# Designing a minibinder against an RpfE-type regulatory protein

The target was an RpfE-type regulatory protein from Burkholderiales, possibly a single domain of it: MSEHLLLSDLPPTSPALAQLLAQPGLPATAALCRQAVVLEQEAPREDAQAAWLTPAERWLLHALRLDGTGAEQAPWARLAALADGVSDAFPADQALCLLTPAHLRLGRDSLSLTDPATLDLRADEAQPLFAAVEPLFASAGWTLRRVTPLRWYAAHPSLSAVVTAGVARALGRGVAAWMPGGPAARPWRQLLTEVQMTWQHHAVNEARDQRGLPDINTLWIHGCGPLAADWRSPMRLAEQAHDGDAVSDPALAAALRGLALRPRNGPLDILRIFDARALLADDPAAGLRQLDASLSAAIAQAVQQTGGVRLTLAGELRWRTLQIRRPQGWKFWQRADFLAQFHGL

The starting design was a 94-residue minibinder: RRRRRRDDDDDDDDDDDDYRERRRILRKLKKLLVLLYILYYMYFDDSDDNSGDGSAPDEDFEEFRRLFKEVLRRLQEVVEEFEEIIRKDRRRRR

This is the structural model for those sequences.
């Protein structure tokens, strides 16, 4: 039984963030990591910024024994469907996707995705929007289910070859790079266009316009990938301290709840996730102080209980896993060694 | 509508109505522009637009034509609404 800590979705290092990481940084965490060694890391990729899966997602595939699923696909929708109790509504061997009602905001020369969690989409708005497009999906041969206003599930034979990007991957960037392309995505693109035309003048959107709220002008497709029927999770989530999702990406957050529904026999590794994007979003200095307190407490507890812990840092480009153990003998403080572990991530 | 006929000495209500109508038109134009960007992304700005696999998607071209015509029709509606605002503004300035 091993404990894994994931520091997920580290934002790109701006000059301001670099200064905060240098001082005050994460001093309690750095002190516990003075003798940490690199256990494992991704090889550098020439086109890492163009990868559809984030480093955190790629590490999770690796740690969950899912990295043979297919290039750039992950079974987040199927795992989320297990957690939502709707997986049986879809063919067991078929890839699923999540669909999330969303708003594409017009920028200077592009469209950007507004965080769907901020849209305040209500159940009494989502139901009529769903009803308006359900016949379009059915006539195009898609199976469609709605579970929450922001979590819809769909299946179609073409999804076996469709690559999707999560909400967290697309936020803050132009969406063109993250919309599915190629011949396999053609059935989806045609269907999505019909959905958008149907919703443009829908009564829900007219009412939202009158209230000064963003209209619902697209469905974001994400979490697309197959899950083998015999797969069992080698990990479980650690018990949660209180409210909130463990990660910013909603498909991944829902998928992580599904791990408990297919555990492997025997002991499970324990997974704790610290969402760096969420913690650093509003007030990075306060977020780093909070992260240092919670991460160092988790490291200290794991070292005390089992003698060691694995910490994975997942940035914009790649991930790196550190092995942390009880200190051995005397060694001088090497604060720069821990901060160097963020370089190139 | 509470506006009475006047000798042009109070324009406060007209200014608020004009502002609200112009904002409504701008919002509709932005929605159409979003549709045009999506059409562009799906049918033209794809790195695989010129797939060499021998697939020639006549269905995509016909779907693009249909959708583009619908965007044009909706744009014409917005133009007509803007022209109505212009006509109301000219009557008020007399």
């Amino acid at each position: 039984m091993s404990e894994h800590l994931l520091l997920s979705d580290l934002p790109p290092t701006s000059p301001a963030l670099a200064q905060l990481l240098a001082q005050p940084g994460l001093p309690a965490t750095a002190a516990l990591c003075r003798q940490a060694v690199v256990l494992e890391q991704e090889a550098p990729r020439e086109d890492a910024q163009a990868a559809w899966l984030t480093p955190a997602e790629r590490w999770l595939l690796h740690a969950l024994r899912l990295d043979g699923t297919g290039a750039e696909q992950a079974p987040w929708a199927r795992l989320a469907a297990l957690a939502d109790g709707v997986s049986d509504a879809f063919p067991a061997d078929q890839a699923l996707c999540l669909l999330t009602p969303a708003h594409l905001r017009l920028g200077r020369d592009s469209l950007s995705l507004t965080d769907p969690a901020t849209l305040d989409l209500r159940a009494d708005e989502a139901q009529p929007l769903f009803a308006a497009v359900e016949p379009l999906f059915a006539s195009a041969g898609w199976t469609l289910r709605r579970v929450t206003p922001l979590r819809w599930y769909a299946a179609h034979p073409s999804l076996s070859a469709v690559v999707t990007a999560g909400v967290a991957r697309a936020l803050g960037r132009g969406v063109a790079a993250w919309m599915p392309g190629g011949p396999a995505a053609r059935p989806w693109r045609q269907l999505l266009t019909e959905v958008q035309m149907t919703w443009q003048h829908h009564a829900v959107n007219e009412a939202r316009d009158q209230r000064g709220l963003p209209d619902i002008n697209t469905l974001w497709i994400h979490g697309c990938g197959p899950l083998a029927a015999d797969w069992r999770s080698p990990m479980r989530l650690a018990e949660q301290a209180h409210d909130g999702d463990a990660v910013s990406d909603p498909a991944l957050a829902a998928a992580l709840r599904g791990l408990a529904l297919r555990p492997r026999n025997g002991p499970l590794d324990i997974l704790r996730i610290f969402d760096a994007r969420a913690l650093l979003a509003d007030d990075p200095a306060a977020g780093l102080r909070q992260l240092d307190a919670s991460l160092s407490a988790a490291i200290a507890q794991a070292v005390q209980q089992t003698g060691g812990v694995r910490l994975t840092l997942a940035g914009e480009l790649r991930w790196r896993t550190l092995q942390i153990r009880r200190p051995q003998g005397w060694k001088f403080w090497q604060r720069a060694d821990f901060l160097a572990q963020f370089h190139g991530l | 509508r509470r506006r009475r006929r006047r000798d042009d000495d109070d324009d406060d209500d007209d200014d608020d109505d004009d502002y609200r109508e112009r904002r409504r038109i701008l919002r509709k134009l932005k929605k159409l522009l979003v549709l045009l960007y999506i059409l562009y992304y799906m049918y033209f700005d794809d790195s695989d637009d010129n797939s060499g696999d021998g697939s020639a998607p006549d269905e995509d071209f016909e779907e693009f034509r249909r959708l583009f015509k619908e965007v044009l029709r909706r744009l014409q509606e917005v133009v007509e609404e803007f022209e109505e605002i212009i006509r109301k503004d000219r009557r008020r300035r007399r």

The site on the target included the strand leucines L104, L106 and L111, a patch around A176 and M179, and a largely helical surface running from R186 past M197 to D209. Two binder helices faced it.

All structures and outcomes were computed predictions, and none was confirmed by experiment. Each variant carried changes to the binder and was compared with its parent, the best design up to that point.

## The strand leucines and the charged rim

The first variant was R27->H/I38->Q. In helix 1, R27 had rested against target D209, and I38 against target L104, L111 and Q196. The pair was predicted to be affinity-neutral, and the parent was retained. H27 made no lasting contact, while Q38 kept target Q196 and exchanged the leucines for M179. The contacts did not explain why these losses were tolerated.

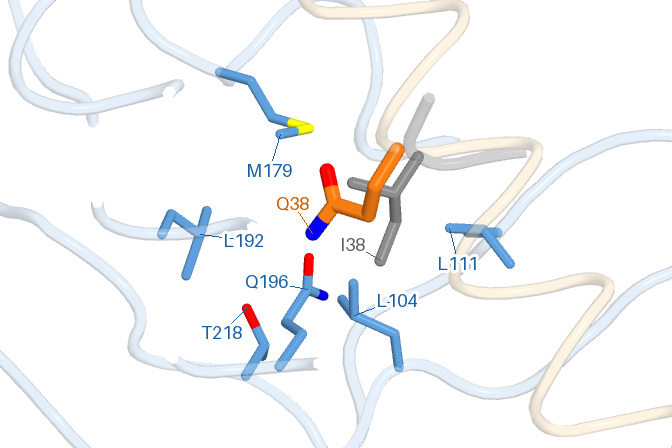
I38->Q is shown with the old side chain in gray, the new one in orange, and target L104, L111, M179, L192, Q196 and T218 in blue. Only one of the repeated predictions is pictured each time, with dashes for its possible hydrogen bonds; the discussion ignores those that don't recur across predictions.

In L33->Q/L39->V, the original L33 had lain against target L106, and L39 had only grazed target T193. The changes seemed to leave predicted affinity intact and were set aside. Q33 and V39 made much the same contacts, suggesting that neither position strictly required leucine.

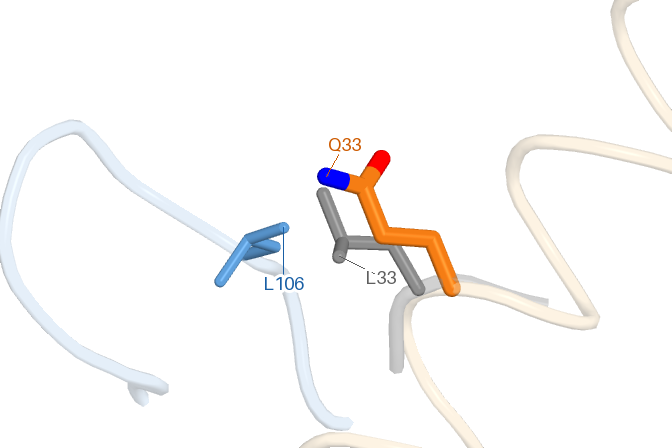
L33->Q is shown beside target L106.

V34->I/E59->M altered a valine touching target L111 and a helix 2 glutamate with no stable partner. Against the parent, modelled binding was a tie, so neither change was kept. I34 met target L106 instead, and M59 merely brushed target R186, Q190 and T193. The added hydrophobic bulk apparently did little more than rearrange contacts.

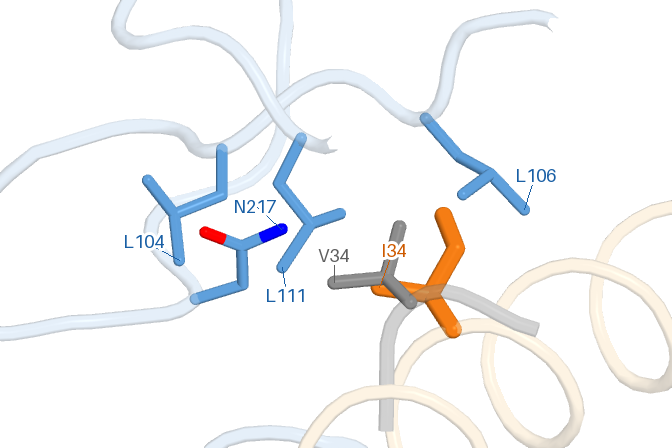
V34->I is shown among target L104, L106, L111 and N217.

R66->A replaced a helix 2 arginine that had formed a salt bridge with target E194. The variant was predicted to bind neither more strongly nor more weakly, and the parent stood. Alanine had no steady contact, so the bridge was probably dispensable.

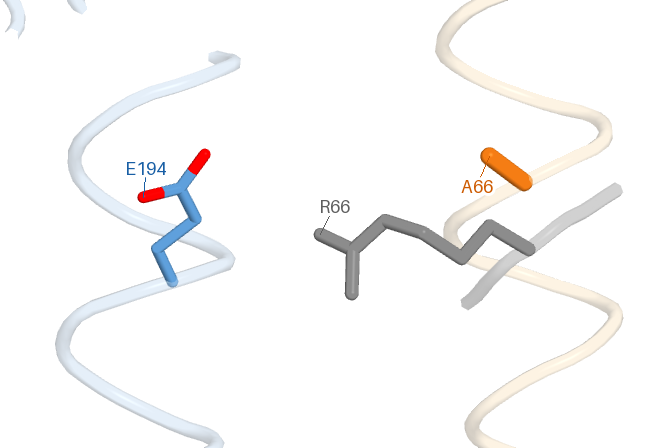
R66->A is shown opposite target E194.

## Helix 1 along the target surface

In R27->N/Y41->F, R27 had touched target D209, while Y41 had contacted target L111, A176 and M179 and hydrogen-bonded to the L111 backbone. As a result of the changes, predicted affinity increased, and this variant became the parent. N27 hydrogen-bonded to target D209, and F41 stayed against target L111 and A176. Binder L39, M42 and V71 gained packing, although K31 lost its salt bridges. Closer seating of the helices may have outweighed the lost polar bonds, but neither change could be credited alone.

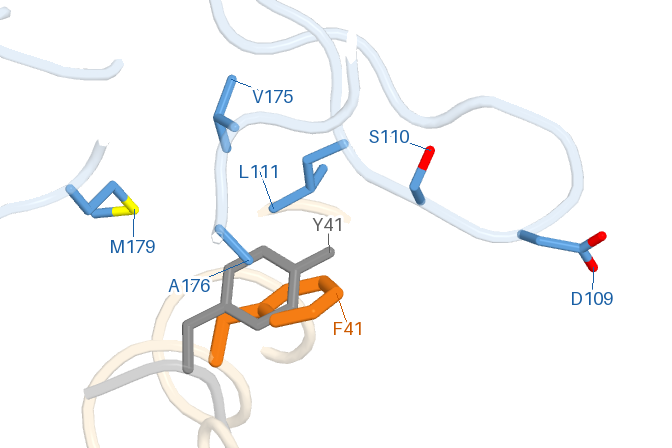
Y41->F is shown with target D109, S110, L111, V175, A176 and M179.

D45->K reversed the charge of a helix 1 residue that had scarcely reached target A176. The change seemed to help modelled binding and was carried forward. K45 hydrogen-bonded to the backbone of target A176 and M179, and binder K31 recovered its bridge to target D209. Lysine probably suited this spot because its long side chain can donate hydrogen bonds to backbone carbonyls, which a carboxylate cannot.

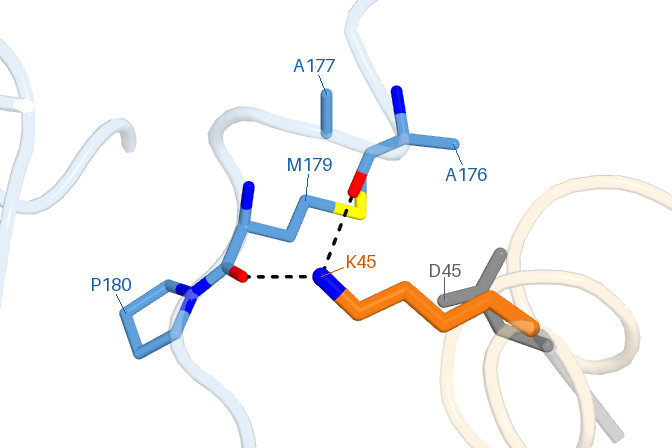
D45->K is shown near target A176, A177, M179 and P180.

L35->A shortened a helix 1 leucine nestled against target Q196, M197 and Q200. It was an affinity-reducing change in the prediction and was discarded. A35 made only glancing contact with target M197 and Q200, and binder L39 and Y43 lost their packing against target T193. The leucine's bulk likely helped seat this stretch of helix.

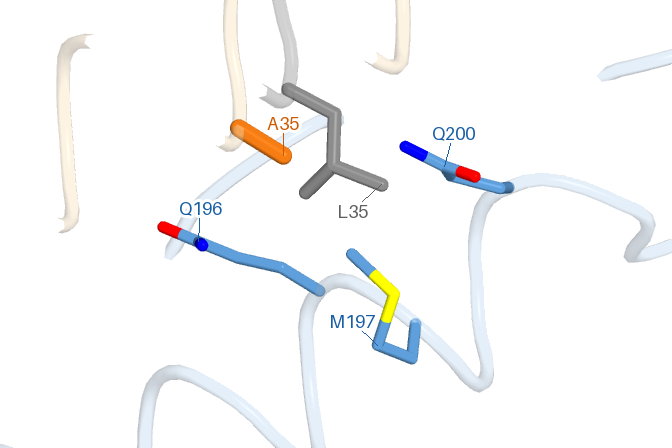
L35->A is shown against target Q196, M197 and Q200.

M42->L/K45->Y replaced a methionine lying against target R189, L192 and T193, together with the lysine bonded to the target backbone. The pair seemed to diminish predicted affinity, so the parent remained. L42 lost target T193, and Y45 leaned on target A176 without the hydrogen bonds. Either the branched leucine's fit or the missing lysine amine could have been responsible.

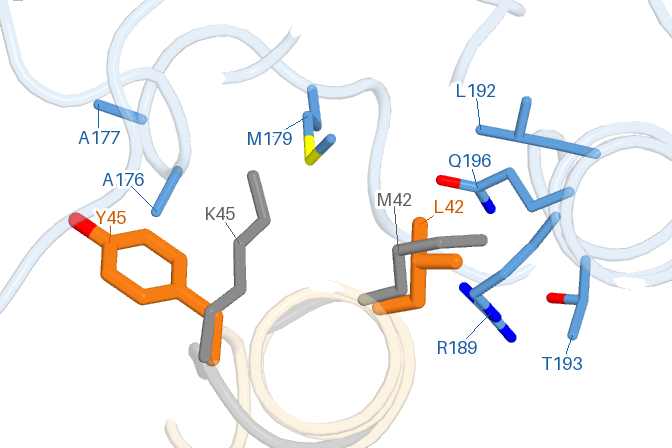
M42->L/K45->Y is shown with target A176, A177, M179, R189, L192, T193 and Q196.

## The charged contacts and their neighbors

In F41->Y/D60->E, F41 had touched target L111 and A176, and D60 in helix 2 had formed salt bridges with target R186 and R189. In predicted binding, the advantage went to the parent by a wide margin, and it was retained. Y41 added target M179 without regaining its backbone bond, while E60 bridged only to target R186. The longer acid may have fitted poorly between the arginines, although the restored hydroxyl could also have contributed.

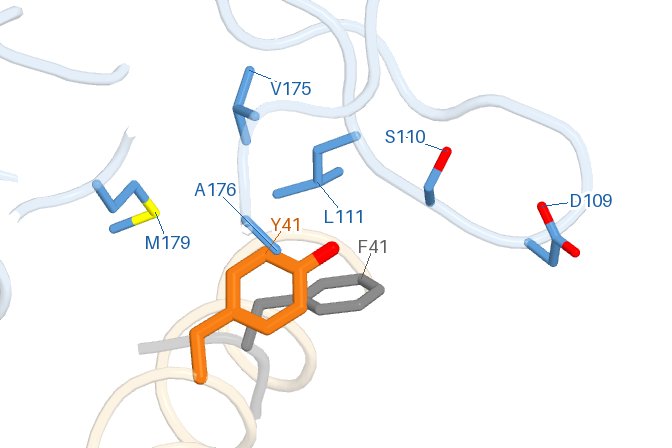
F41->Y is shown with target D109, S110, L111, V175, A176 and M179.

E63->S replaced a helix 2 glutamate that had paired with target R189 and hydrogen-bonded to target Q190. The variant was computed to be the weaker binder and was dropped. S63 hardly reached target Q190, and probably lacked both the length and the charge to engage this basic patch.

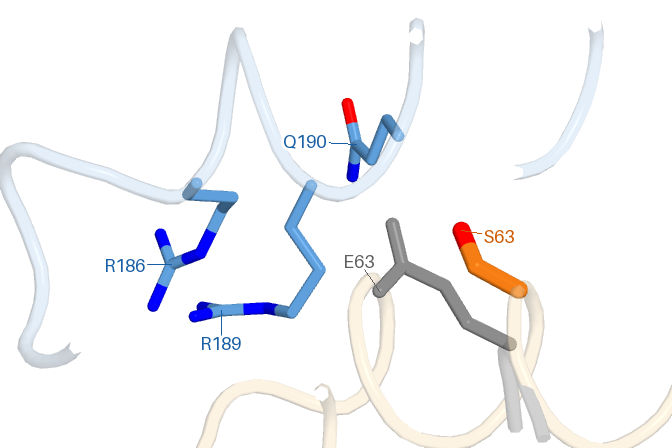
E63->S is shown facing target R186, R189 and Q190.

K31->R altered a helix 1 lysine that had bridged to target D209 and touched target D215. With this change, modelled affinity rose, and the variant became the parent. R31 preserved both contacts and added a hydrogen bond to the backbone of target Q200. Its broad guanidinium group probably allowed it to serve an acid and a carbonyl at once.

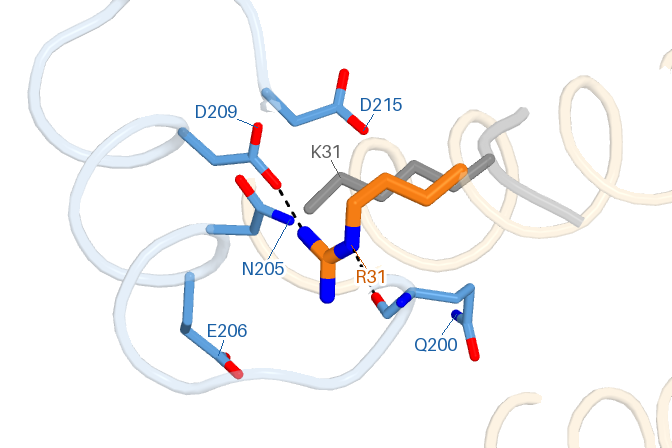
K31->R is shown among target Q200, N205, E206, D209 and D215.

## Contacts across both helices

In Y37->H/D46->A/L67->A, Y37 had rested on target L106, D46 had lacked a steady partner, and L67 had lain against target T193 and M197. Together the changes seemed to help predicted binding, and all were kept. H37 still met target L106, A46 settled against target R189, and A67 only skimmed the leucine's former partners. Binder Y43 gained a bond to the target R189 backbone, and I38 reached target N217, although E63 lost its salt bridge and hydrogen bond. Smaller side chains may have permitted a closer approach, but their separate effects were unresolved.

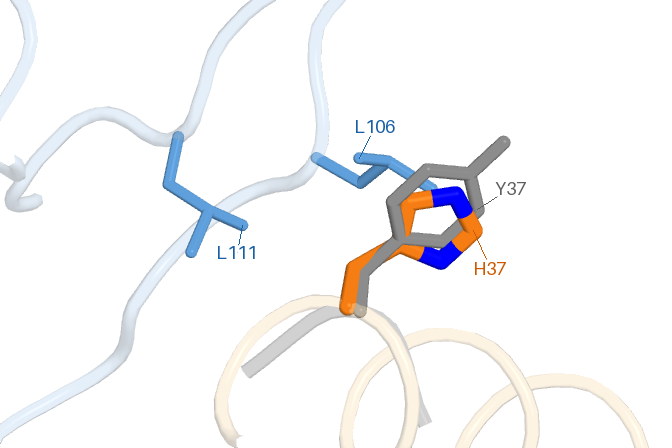
Y37->H is shown beside target L106 and L111.

S51->G/E63->D changed a loop serine with no stable target contact and a glutamate that touched target Q190 near the like charge of target E194. The combination was affinity-neutral in the prediction and was not adopted. G51 remained unengaged, while D63 bridged to target R186 and hydrogen-bonded to target Q190. Either acid apparently served at position 63, where serine had not.

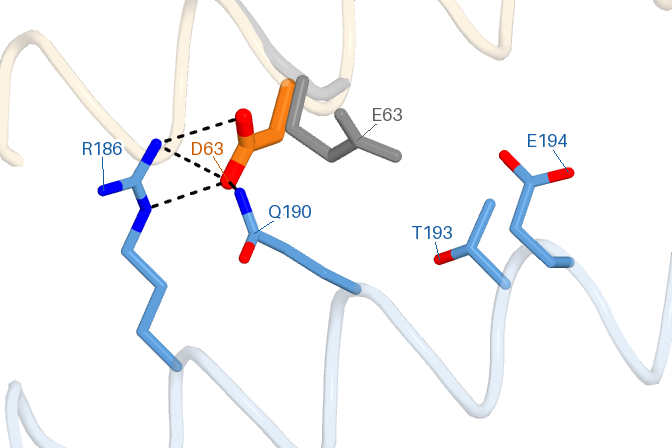
E63->D is shown with target R186, Q190, T193 and E194.

In N27->R/L32->Q/D60->W, N27 had touched target D209, L32 had touched target Q200, and D60 had paired with target R186 and R189. The changes seemed to diminish predicted affinity sharply and were rejected. R27 gained a salt bridge to target D209 and Q32 a hydrogen bond to target Q200, but W60 simply lay against target Q190. Losing both arginine bridges was a plausible cause, though it was not tested alone.

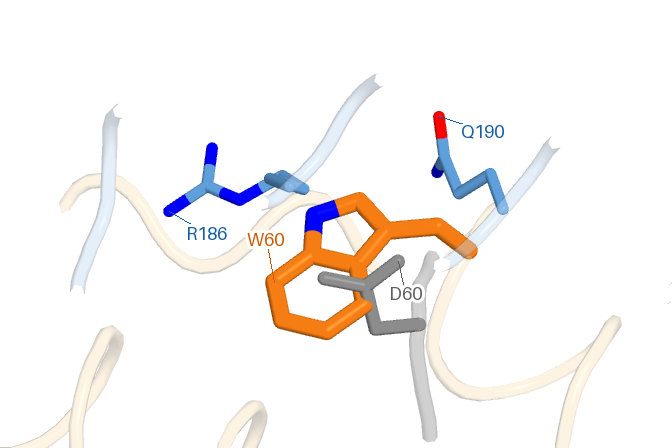
D60->W is shown near target R186 and Q190, with the old binder laid onto the new pose.

H37->Q/R74->Y replaced a histidine on target L106 and a helix 2 arginine that had hydrogen-bonded to target Q200 and the target M197 backbone. In modelled binding, the advantage lay with the parent, which was kept. Q37 touched target L106 and L111, and Y74 contacted target M197, Q200 and H201 without those bonds. The added packing may have been a poor substitute for arginine's hydrogen bonding, but either change could have contributed.

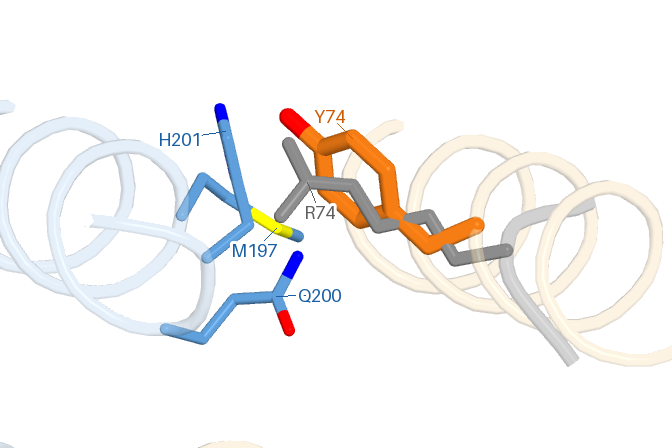
R74->Y is shown against target M197, Q200 and H201.

## The complete interface

The best design carried R27->N/K31->R/Y37->H/Y41->F/D45->K/D46->A/L67->A. Its interface was modelled with confidence, and it was predicted to bind far better than the starting design.

Its sequence was: RRRRRRDDDDDDDDDDDDYRERRRILNKLKRLLVLLHILYFMYFKASDDNSGDGSAPDEDFEEFRRAFKEVLRRLQEVVEEFEEIIRKDRRRRR

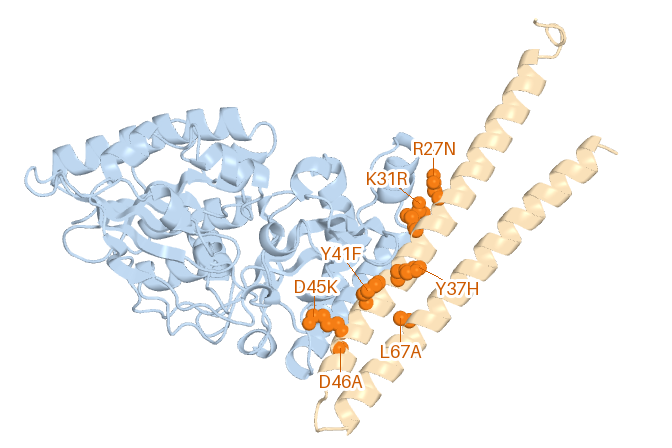
The final complex is shown with the target in pale blue, the binder in pale orange, and side chains that differ from the start as orange spheres.

The predictions favored a hydrophobic face on binder helix 1, with leucine at 35 against target M197, supported by I38, F41 and M42. Long, positively charged hydrogen-bond donors flanked that face: arginine at 31 for target D209 and the Q200 backbone, and lysine at 45 for the backbone near target M179. On helix 2, they favored aspartate at 60 and an acid at 63 near the target's arginines, with arginine at 74 beside target Q200.

The evidence was clearest at binder positions 31, 35, 45 and 63, which were changed singly, whereas N27, H37, F41, A46 and A67 were favored only in combinations. The predictions argued against alanine at 35 and serine at 63 and, less certainly, against lengthening the acid at 60 or placing aromatic rings at 45, 60 or 74.